Side-chain swaps in an antibody against a response regulator receiver protein

Our target is a bacterial response regulator receiver protein: MKSIRKIIVVEDEALTAMNLKLQLARFGYNVSNIVPTGEEAIASIEQENPDLILMDIRLAGMLNGIETARQIQTTHKDLPIIFMTGYTDPELQKQAEQLHPLAYVIKPVNIQELKTIISDACIFRSAK

We start from this antibody Fv, with each chain numbered sequentially: VH: QVQLQQSDAELVKPGASVKISCKASGYKFTNYYMHWAKQKPEQGLEWIGYIVPLFGITKYNEKFKGKATLTADKSSSTAYMQLNSLTSEDSAVYFCKRALLPHWGQGTTLTVSS VL: DIQMTQSPASLSVSVGETVTITCRASENINNYLAWYQQKQGKSPQLLVYAADNLMDGVPSRFSGSGSGTQYSLKINSLQSEDFGSYYCQHYEPTILTFGGGTRLEIK

Folding the sequences together gives this model.
Amino acid sequence: MKSIRKIIVVEDEALTAMNLKLQLARFGYNVSNIVPTGEEAIASIEQENPDLILMDIRLAGMLNGIETARQIQTTHKDLPIIFMTGYTDPELQKQAEQLHPLAYVIKPVNIQELKTIISDACIFRSAK
Amino acid sequence: QVQLQQSDAELVKPGASVKISCKASGYKFTNYYMHWAKQKPEQGLEWIGYIVPLFGITKYNEKFKGKATLTADKSSSTAYMQLNSLTSEDSAVYFCKRALLPHWGQGTTLTVSS
Amino acid sequence: DIQMTQSPASLSVSVGETVTITCRASENINNYLAWYQQKQGKSPQLLVYAADNLMDGVPSRFSGSGSGTQYSLKINSLQSEDFGSYYCQHYEPTILTFGGGTRLEIK
Repeated sequence: MKSIRKIIVVEDEALTAMNLKLQLARFGYNVSNIVPTGEEAIASIEQENPDLILMDIRLAGMLNGIETARQIQTTHKDLPIIFMTGYTDPELQKQAEQLHPLAYVIKPVNIQELKTIISDACIFRSAK
Repeated sequence: QVQLQQSDAELVKPGASVKISCKASGYKFTNYYMHWAKQKPEQGLEWIGYIVPLFGITKYNEKFKGKATLTADKSSSTAYMQLNSLTSEDSAVYFCKRALLPHWGQGTTLTVSS
Repeated sequence: DIQMTQSPASLSVSVGETVTITCRASENINNYLAWYQQKQGKSPQLLVYAADNLMDGVPSRFSGSGSGTQYSLKINSLQSEDFGSYYCQHYEPTILTFGGGTRLEIK
């Protein structure tokens, strides 16, 4: 069974991103890069060819997470994206759903919930 | 243990409406899409649509637009499907189904009888 | 829109026989295909995911195969508990497409 093993975290809050990386490592997932902006995320994906993107909808820099995900999908159509989202962004919610992400996780991210989503997706997407 | 508990069977008259519930437990309700499907006796499964429980955003199979309305209550971890203007063609078993690794509700039998 | 064509629609067979059920997709679905078994009055149960991966607890007489647009479920040495309906399903992140089903009946 092929698992999701290489993850990029796109999150501008460094403590949040480092906690995610440490907790995911305990379950065997490698966060190969943490980037604070959409521009850096696009570059990182080209270099690292990850299995999954954890994307905060709100980012530092010129692109938000939705604009970033849209650009990624033009070249990496099958790359799964999980959006990490706050409670109060209803217009962005509709825009995000146009991208058909794998899942949404409400912030603050519960690591057990995230682990379960990744595990379910890994089973259903399989090694190809 | 993931469980999807659907409401009891319904016997209704043509022209009425019905609301079928699907109560989720054993996982975070807002993390997964919830799908609905229809199965007429001795026929296959038809996809009705889904709801994103976190946001309330829905998508429908075109065949079911105007017939079905999907909603979700985050506080009770319950998804709902309302079926309107019932006819005998709506008599079927209806299932809720969670996205990703699929878990199915037990089904709700709807009988529309004149 | 992806369409799934499942065949045969029904089979009448005896215990001990081997059957093959097929599912054809209108376009390449990249092995995102599941097989379900459904007993009368019950919800569908997942047998196979990703074309050829057997769920834990499913007997080894079941196997899935195929790629691209052509997929199969094979049942070796049918048992009495194997009678029922079988469905293929293409799965995408947000859209489900079912095959028409195969009713497997005892002869």

All the structures and binding effects here are inferred by computation, not observed.

We begin with VH L54Q, and the modelled interface deteriorates sharply. In the parent, our best design so far, this CDR-H2 leucine rests against target Y104 and I106. The candidate has no reliable pose, but a polar amide plausibly suits that hydrophobic patch poorly.

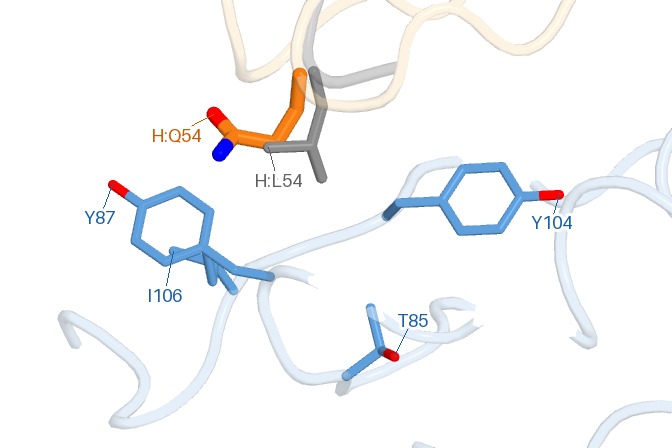
VH L54Q near target Y104 and I106, with the old side chain gray, the new one orange and target residues blue. Dashes in these pictures mark polar contacts in a single prediction; only those that persist from model to model count as bonds in the text.

With VH Y33E + VL Y32V, the interface again deteriorates badly, leaving no dependable pose. The CDR-H1 tyrosine hydrogen-bonds to target E97 and touches Y104, while the CDR-L1 tyrosine only grazes the target. Glutamate may repel target E97, though we cannot separate the swaps.

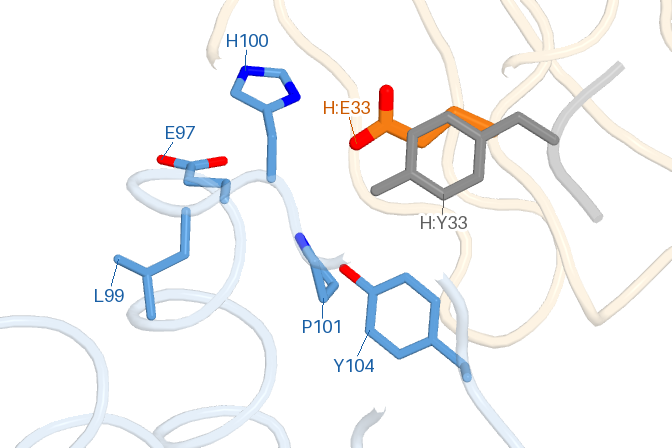
VH Y33E beside target E97 and Y104.

Next, VH L100S brings a large deterioration. The parent's CDR-H3 leucine lies against target L102 and D120. Serine may be too small to fill that space, although we have no trustworthy pose to check.

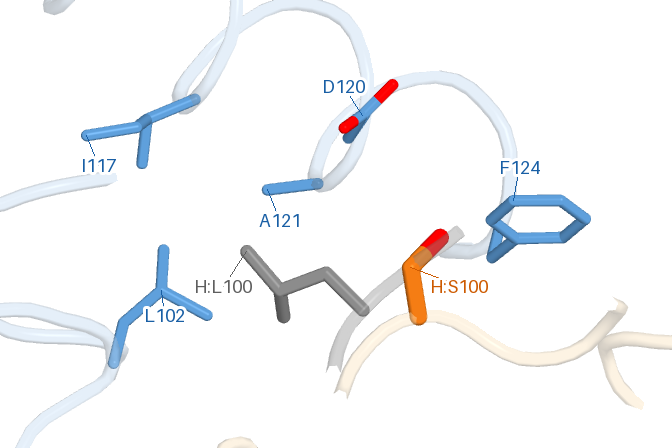
VH L100S among target L102, D120 and F124.

Take VH N31D + VH R98P: the interface deteriorates severely, and the pose is uncertain. In the parent, VH N31 in CDR-H1 touches target I117, and VH R98 in CDR-H3 forms a salt bridge with target D120. Proline cannot make that bridge and may distort the loop, while aspartate adds negative charge near target E113. Either could be responsible.

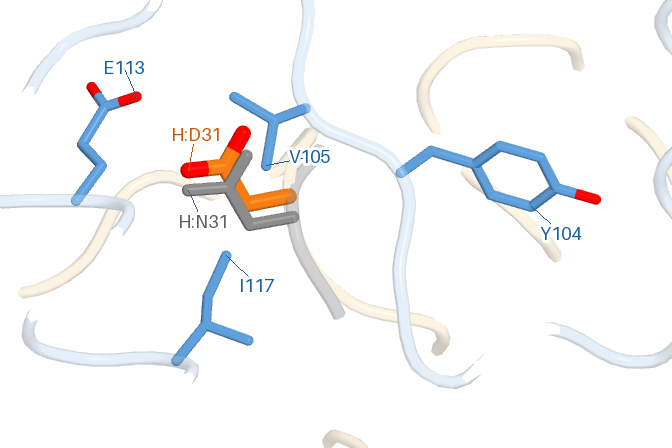
VH N31D laid onto the parent's pose, near target E113 and I117.

VH L100H leaves the modelled interface essentially unchanged, so we keep the parent. Histidine still meets target L102 but gives up D120. Elsewhere, VL E92 gains a salt bridge to target R125, and VH L101 loses target I123. Set beside serine, this suggests that bulk matters here and some polarity is tolerated.

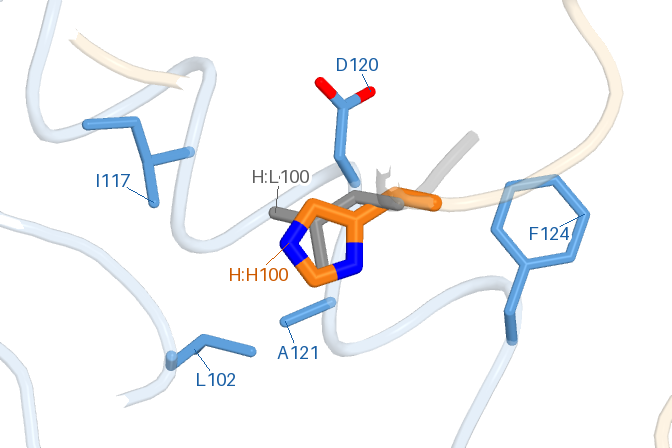
VH L100H among target L102, D120 and F124.

With VH T30S, the interface deteriorates. This CDR-H1 threonine only brushes target Y104, and serine makes no lasting contact. That hardly explains the result; perhaps the missing methyl group helps shape the loop.

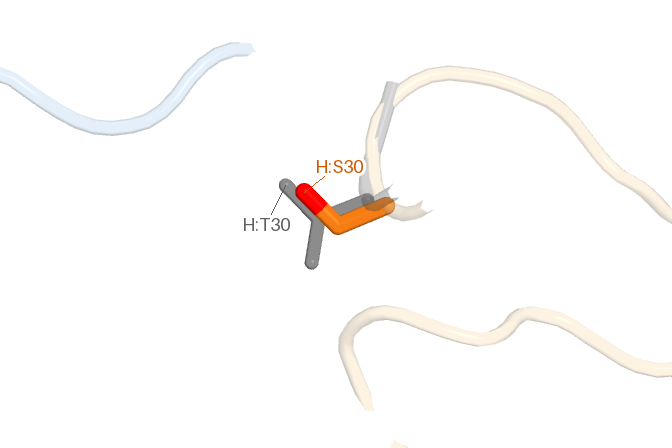
VH T30S, with no target residue close enough to draw.

The pair VH N31S + VH V52K causes a steep deterioration, with no settled pose. The parent's asparagine touches target I117, and its CDR-H2 valine sits against target E97 and Y104. Lysine might seem a natural partner for that glutamate, but it may be too long to fit. The serine could also contribute.

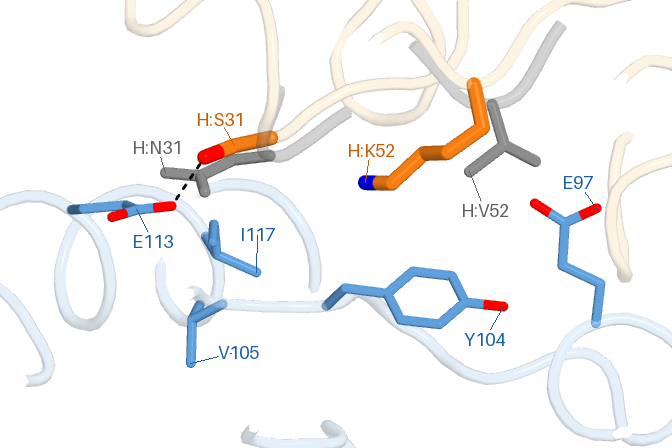
VH N31S + VH V52K with target E97, Y104 and I117.

Now VH P102S + VL Y91L, where the interface deteriorates greatly. Both original rings, in CDR-H3 and CDR-L3 respectively, press against target F124. The swaps probably disrupt the packing around it, but without a credible pose or separate tests we cannot say which matters more.

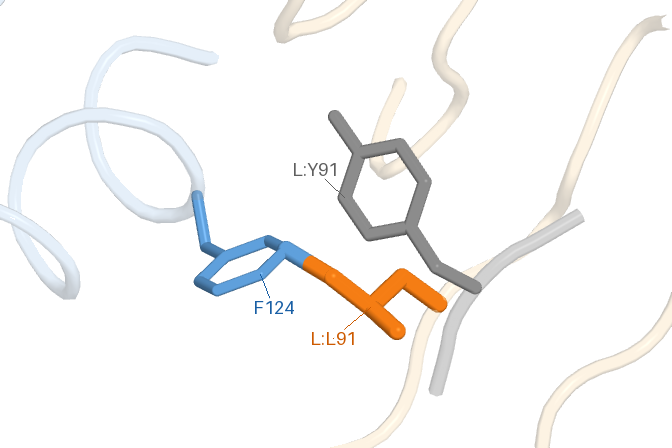
VL Y91L beside target F124.

For VH K28N + VH I57D, the deterioration is also large and the pose unresolved. VH K28 in CDR-H1 lies against target E113, and VH I57 in CDR-H2 against target Q93, K94 and E97. Both swaps make the antibody more negative near a target glutamate, which may be the problem.

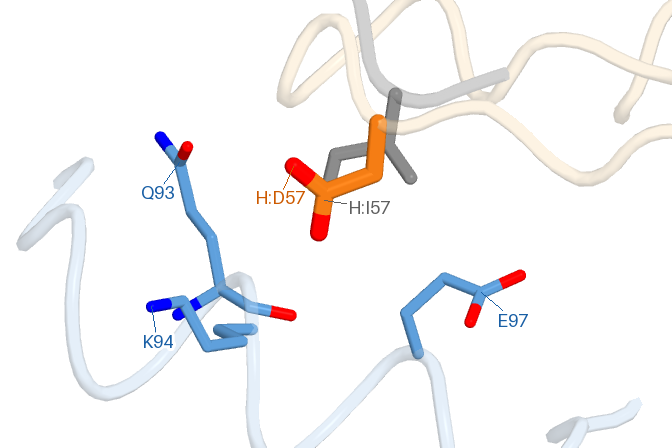
VH I57D beside target Q93, K94 and E97.

With VH N31M, the interface holds steady. Methionine keeps target I117 and reaches E113, while VH L100 also picks up target I117. The extra contacts bring no clear predicted benefit, so the starting design remains the parent.

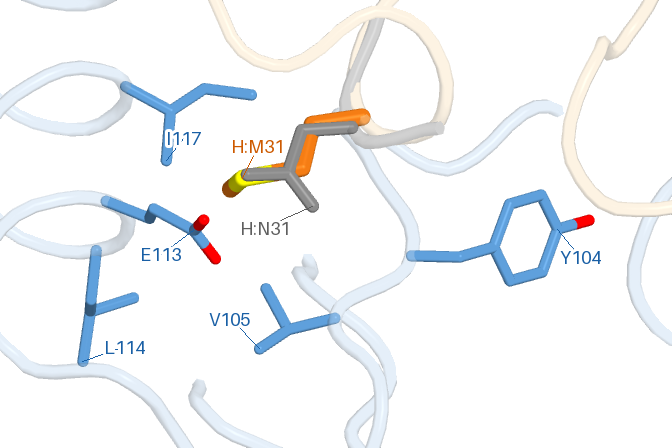
VH N31M near target E113 and I117.

We turn to VH Y33R + VH L100F, and the modelled interface improves. Arginine replaces tyrosine's hydrogen bond to target E97 with a salt bridge, and hydrogen-bonds to the backbone of target P101. Phenylalanine keeps leucine's contacts with target L102 and D120 and adds F124, although VH L101 loses target I123. Charge pairing and aromatic packing could each help. Both swaps go forward in the new parent.

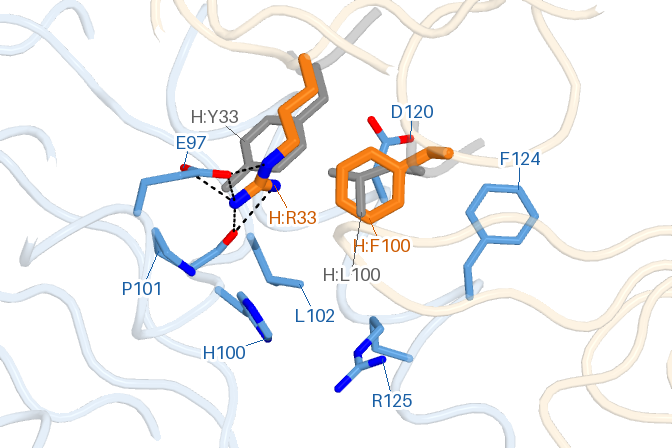
VH Y33R + VH L100F with target E97, P101, L102, D120 and F124.

On that parent, VL Y49I makes the interface deteriorate sharply. This framework tyrosine touches target I123 and F124, whereas isoleucine reaches only I123. VL Y32 also loses target R125, and gains elsewhere, including VL Y91 against target F124, do not compensate. The broad ring seems to cover this patch better than a short, branched side chain.

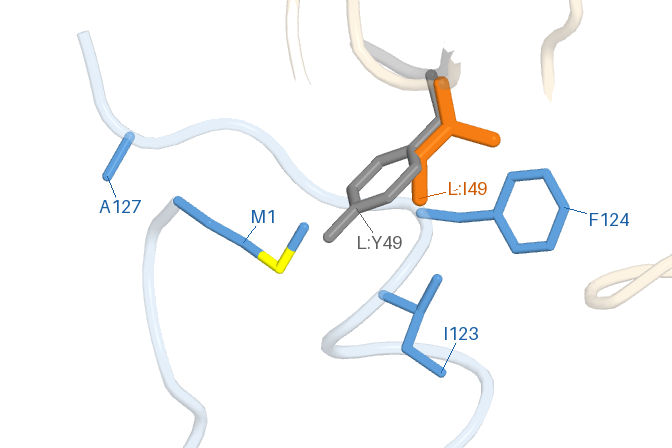
VL Y49I beside target I123 and F124.

VH R33L produces a major deterioration and no reliable pose. Leucine can make neither arginine's salt bridge to target E97 nor its hydrogen bond to the target P101 backbone. It may cover those polar groups without offering them a partner.

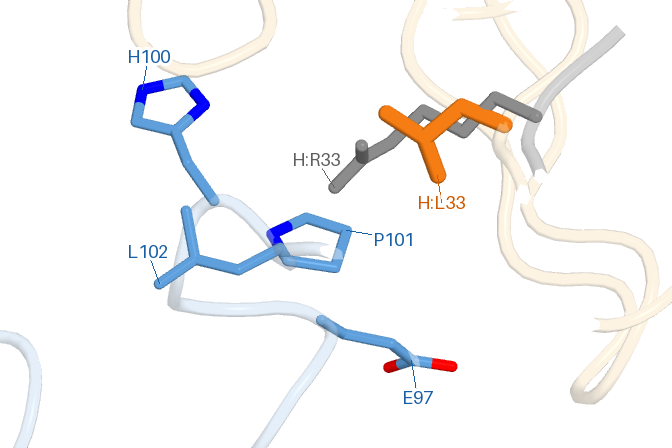
VH R33L near target E97 and P101.

Then comes VH R33P + VL T94N, which leaves the interface about level, so the parent stays. Neither new residue holds a steady contact: the arginine's bonds vanish, as does the CDR-L3 threonine's contact with target H100. VH Y32 loses target I117, but VH N31 gains hydrogen bonds to target E113 and the Y104 backbone. A rearranged CDR-H1 may be compensating, so arginine appears dispensable in some settings.

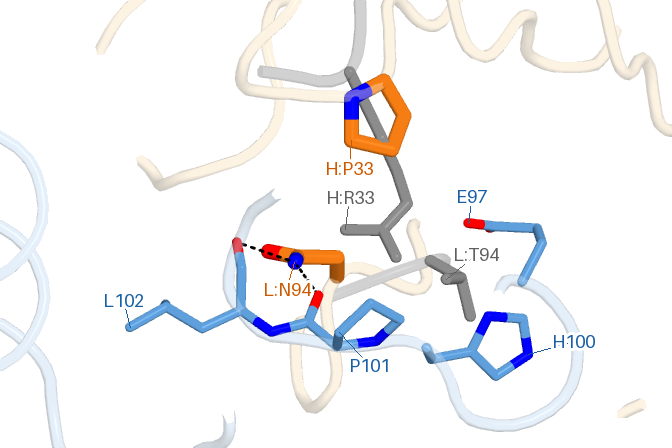
VH R33P + VL T94N with target E97, H100 and P101.

With VL P93K, the interface improves, and this candidate becomes the parent. The CDR-L3 proline touches target R125, yet lysine has no persistent target contact, so the benefit is probably indirect. The VL N30 backbone gains a hydrogen bond to target S126, VH Y32 settles against target D120, and VH F100 trades target L102 for A121. Removing proline may let the loops seat differently.

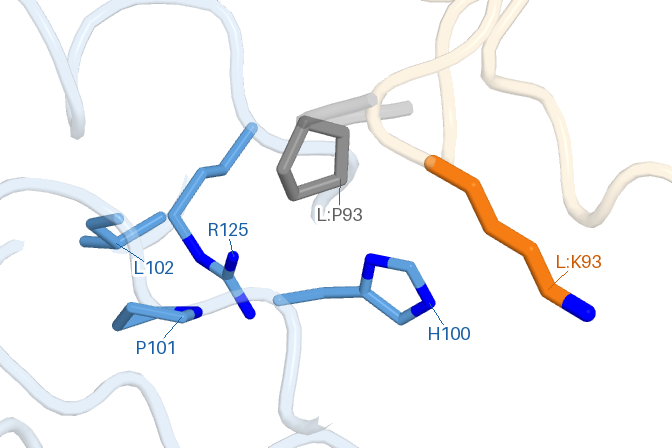
VL P93K near target H100 and R125.

Under VH L101S, the modelled interface deteriorates heavily, and we keep the leucine. That CDR-H3 side chain lies against target F124, which serine only skims. VH F100 regains target L102, but VL N30 and VL Y32 lose their hydrogen bonds to target S126. Hydrophobic bulk here may also support the neighbouring VL contacts.

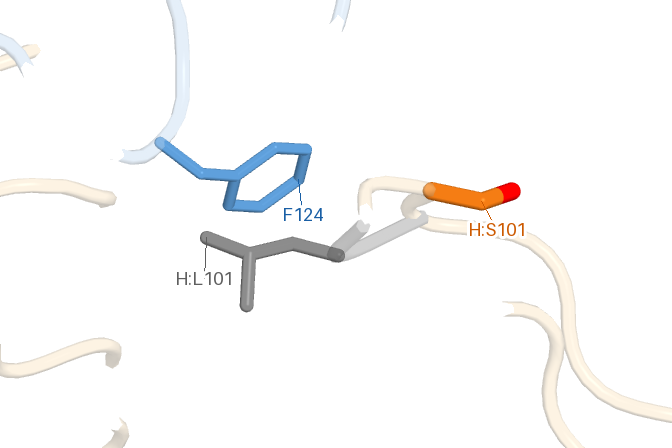
VH L101S beside target F124, with the parent laid onto the candidate's pose.

The best design overall carries VH Y33R + VH L100F + VL P93K, and its modelled interface is greatly improved over the start: VH: QVQLQQSDAELVKPGASVKISCKASGYKFTNYRMHWAKQKPEQGLEWIGYIVPLFGITKYNEKFKGKATLTADKSSSTAYMQLNSLTSEDSAVYFCKRAFLPHWGQGTTLTVSS VL: DIQMTQSPASLSVSVGETVTITCRASENINNYLAWYQQKQGKSPQLLVYAADNLMDGVPSRFSGSGSGTQYSLKINSLQSEDFGSYYCQHYEKTILTFGGGTRLEIK

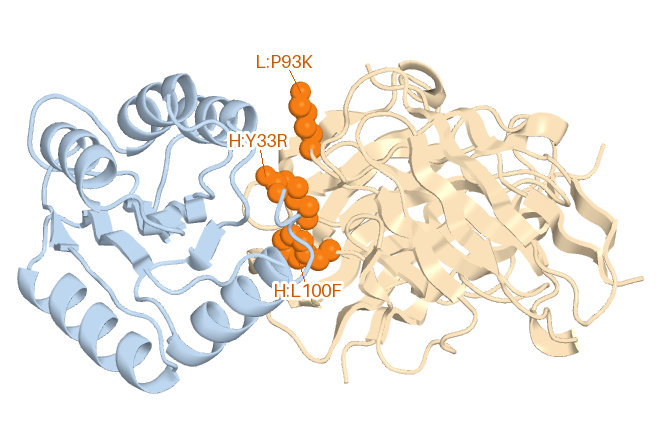
The whole final complex, with the target pale blue, the antibody pale orange and side chains that differ from the start as orange spheres.

So what does this target want? The predictions favor large hydrophobic or ring-shaped side chains around target F124, supplied by VH F100, L101 and P102 and by VL L46, Y49 and Y91. They also favor nonpolar cover over target Y104 and I106, from VH V52, L54 and F55. For the target's acidic residues, they favor positive charges and hydrogen-bond donors: VH R33 and Y50 at target E97, and VH R98 and Y32 at target D120. At VL 93 they prefer lysine to proline, even without a direct contact.

The same predictions argue against serine at VH 30, 100 or 101, glutamine at VH 54, leucine at VH 33 and isoleucine at VL 49. More tentatively, since the evidence comes from paired swaps, they discourage adding negative charge near target E97 and E113.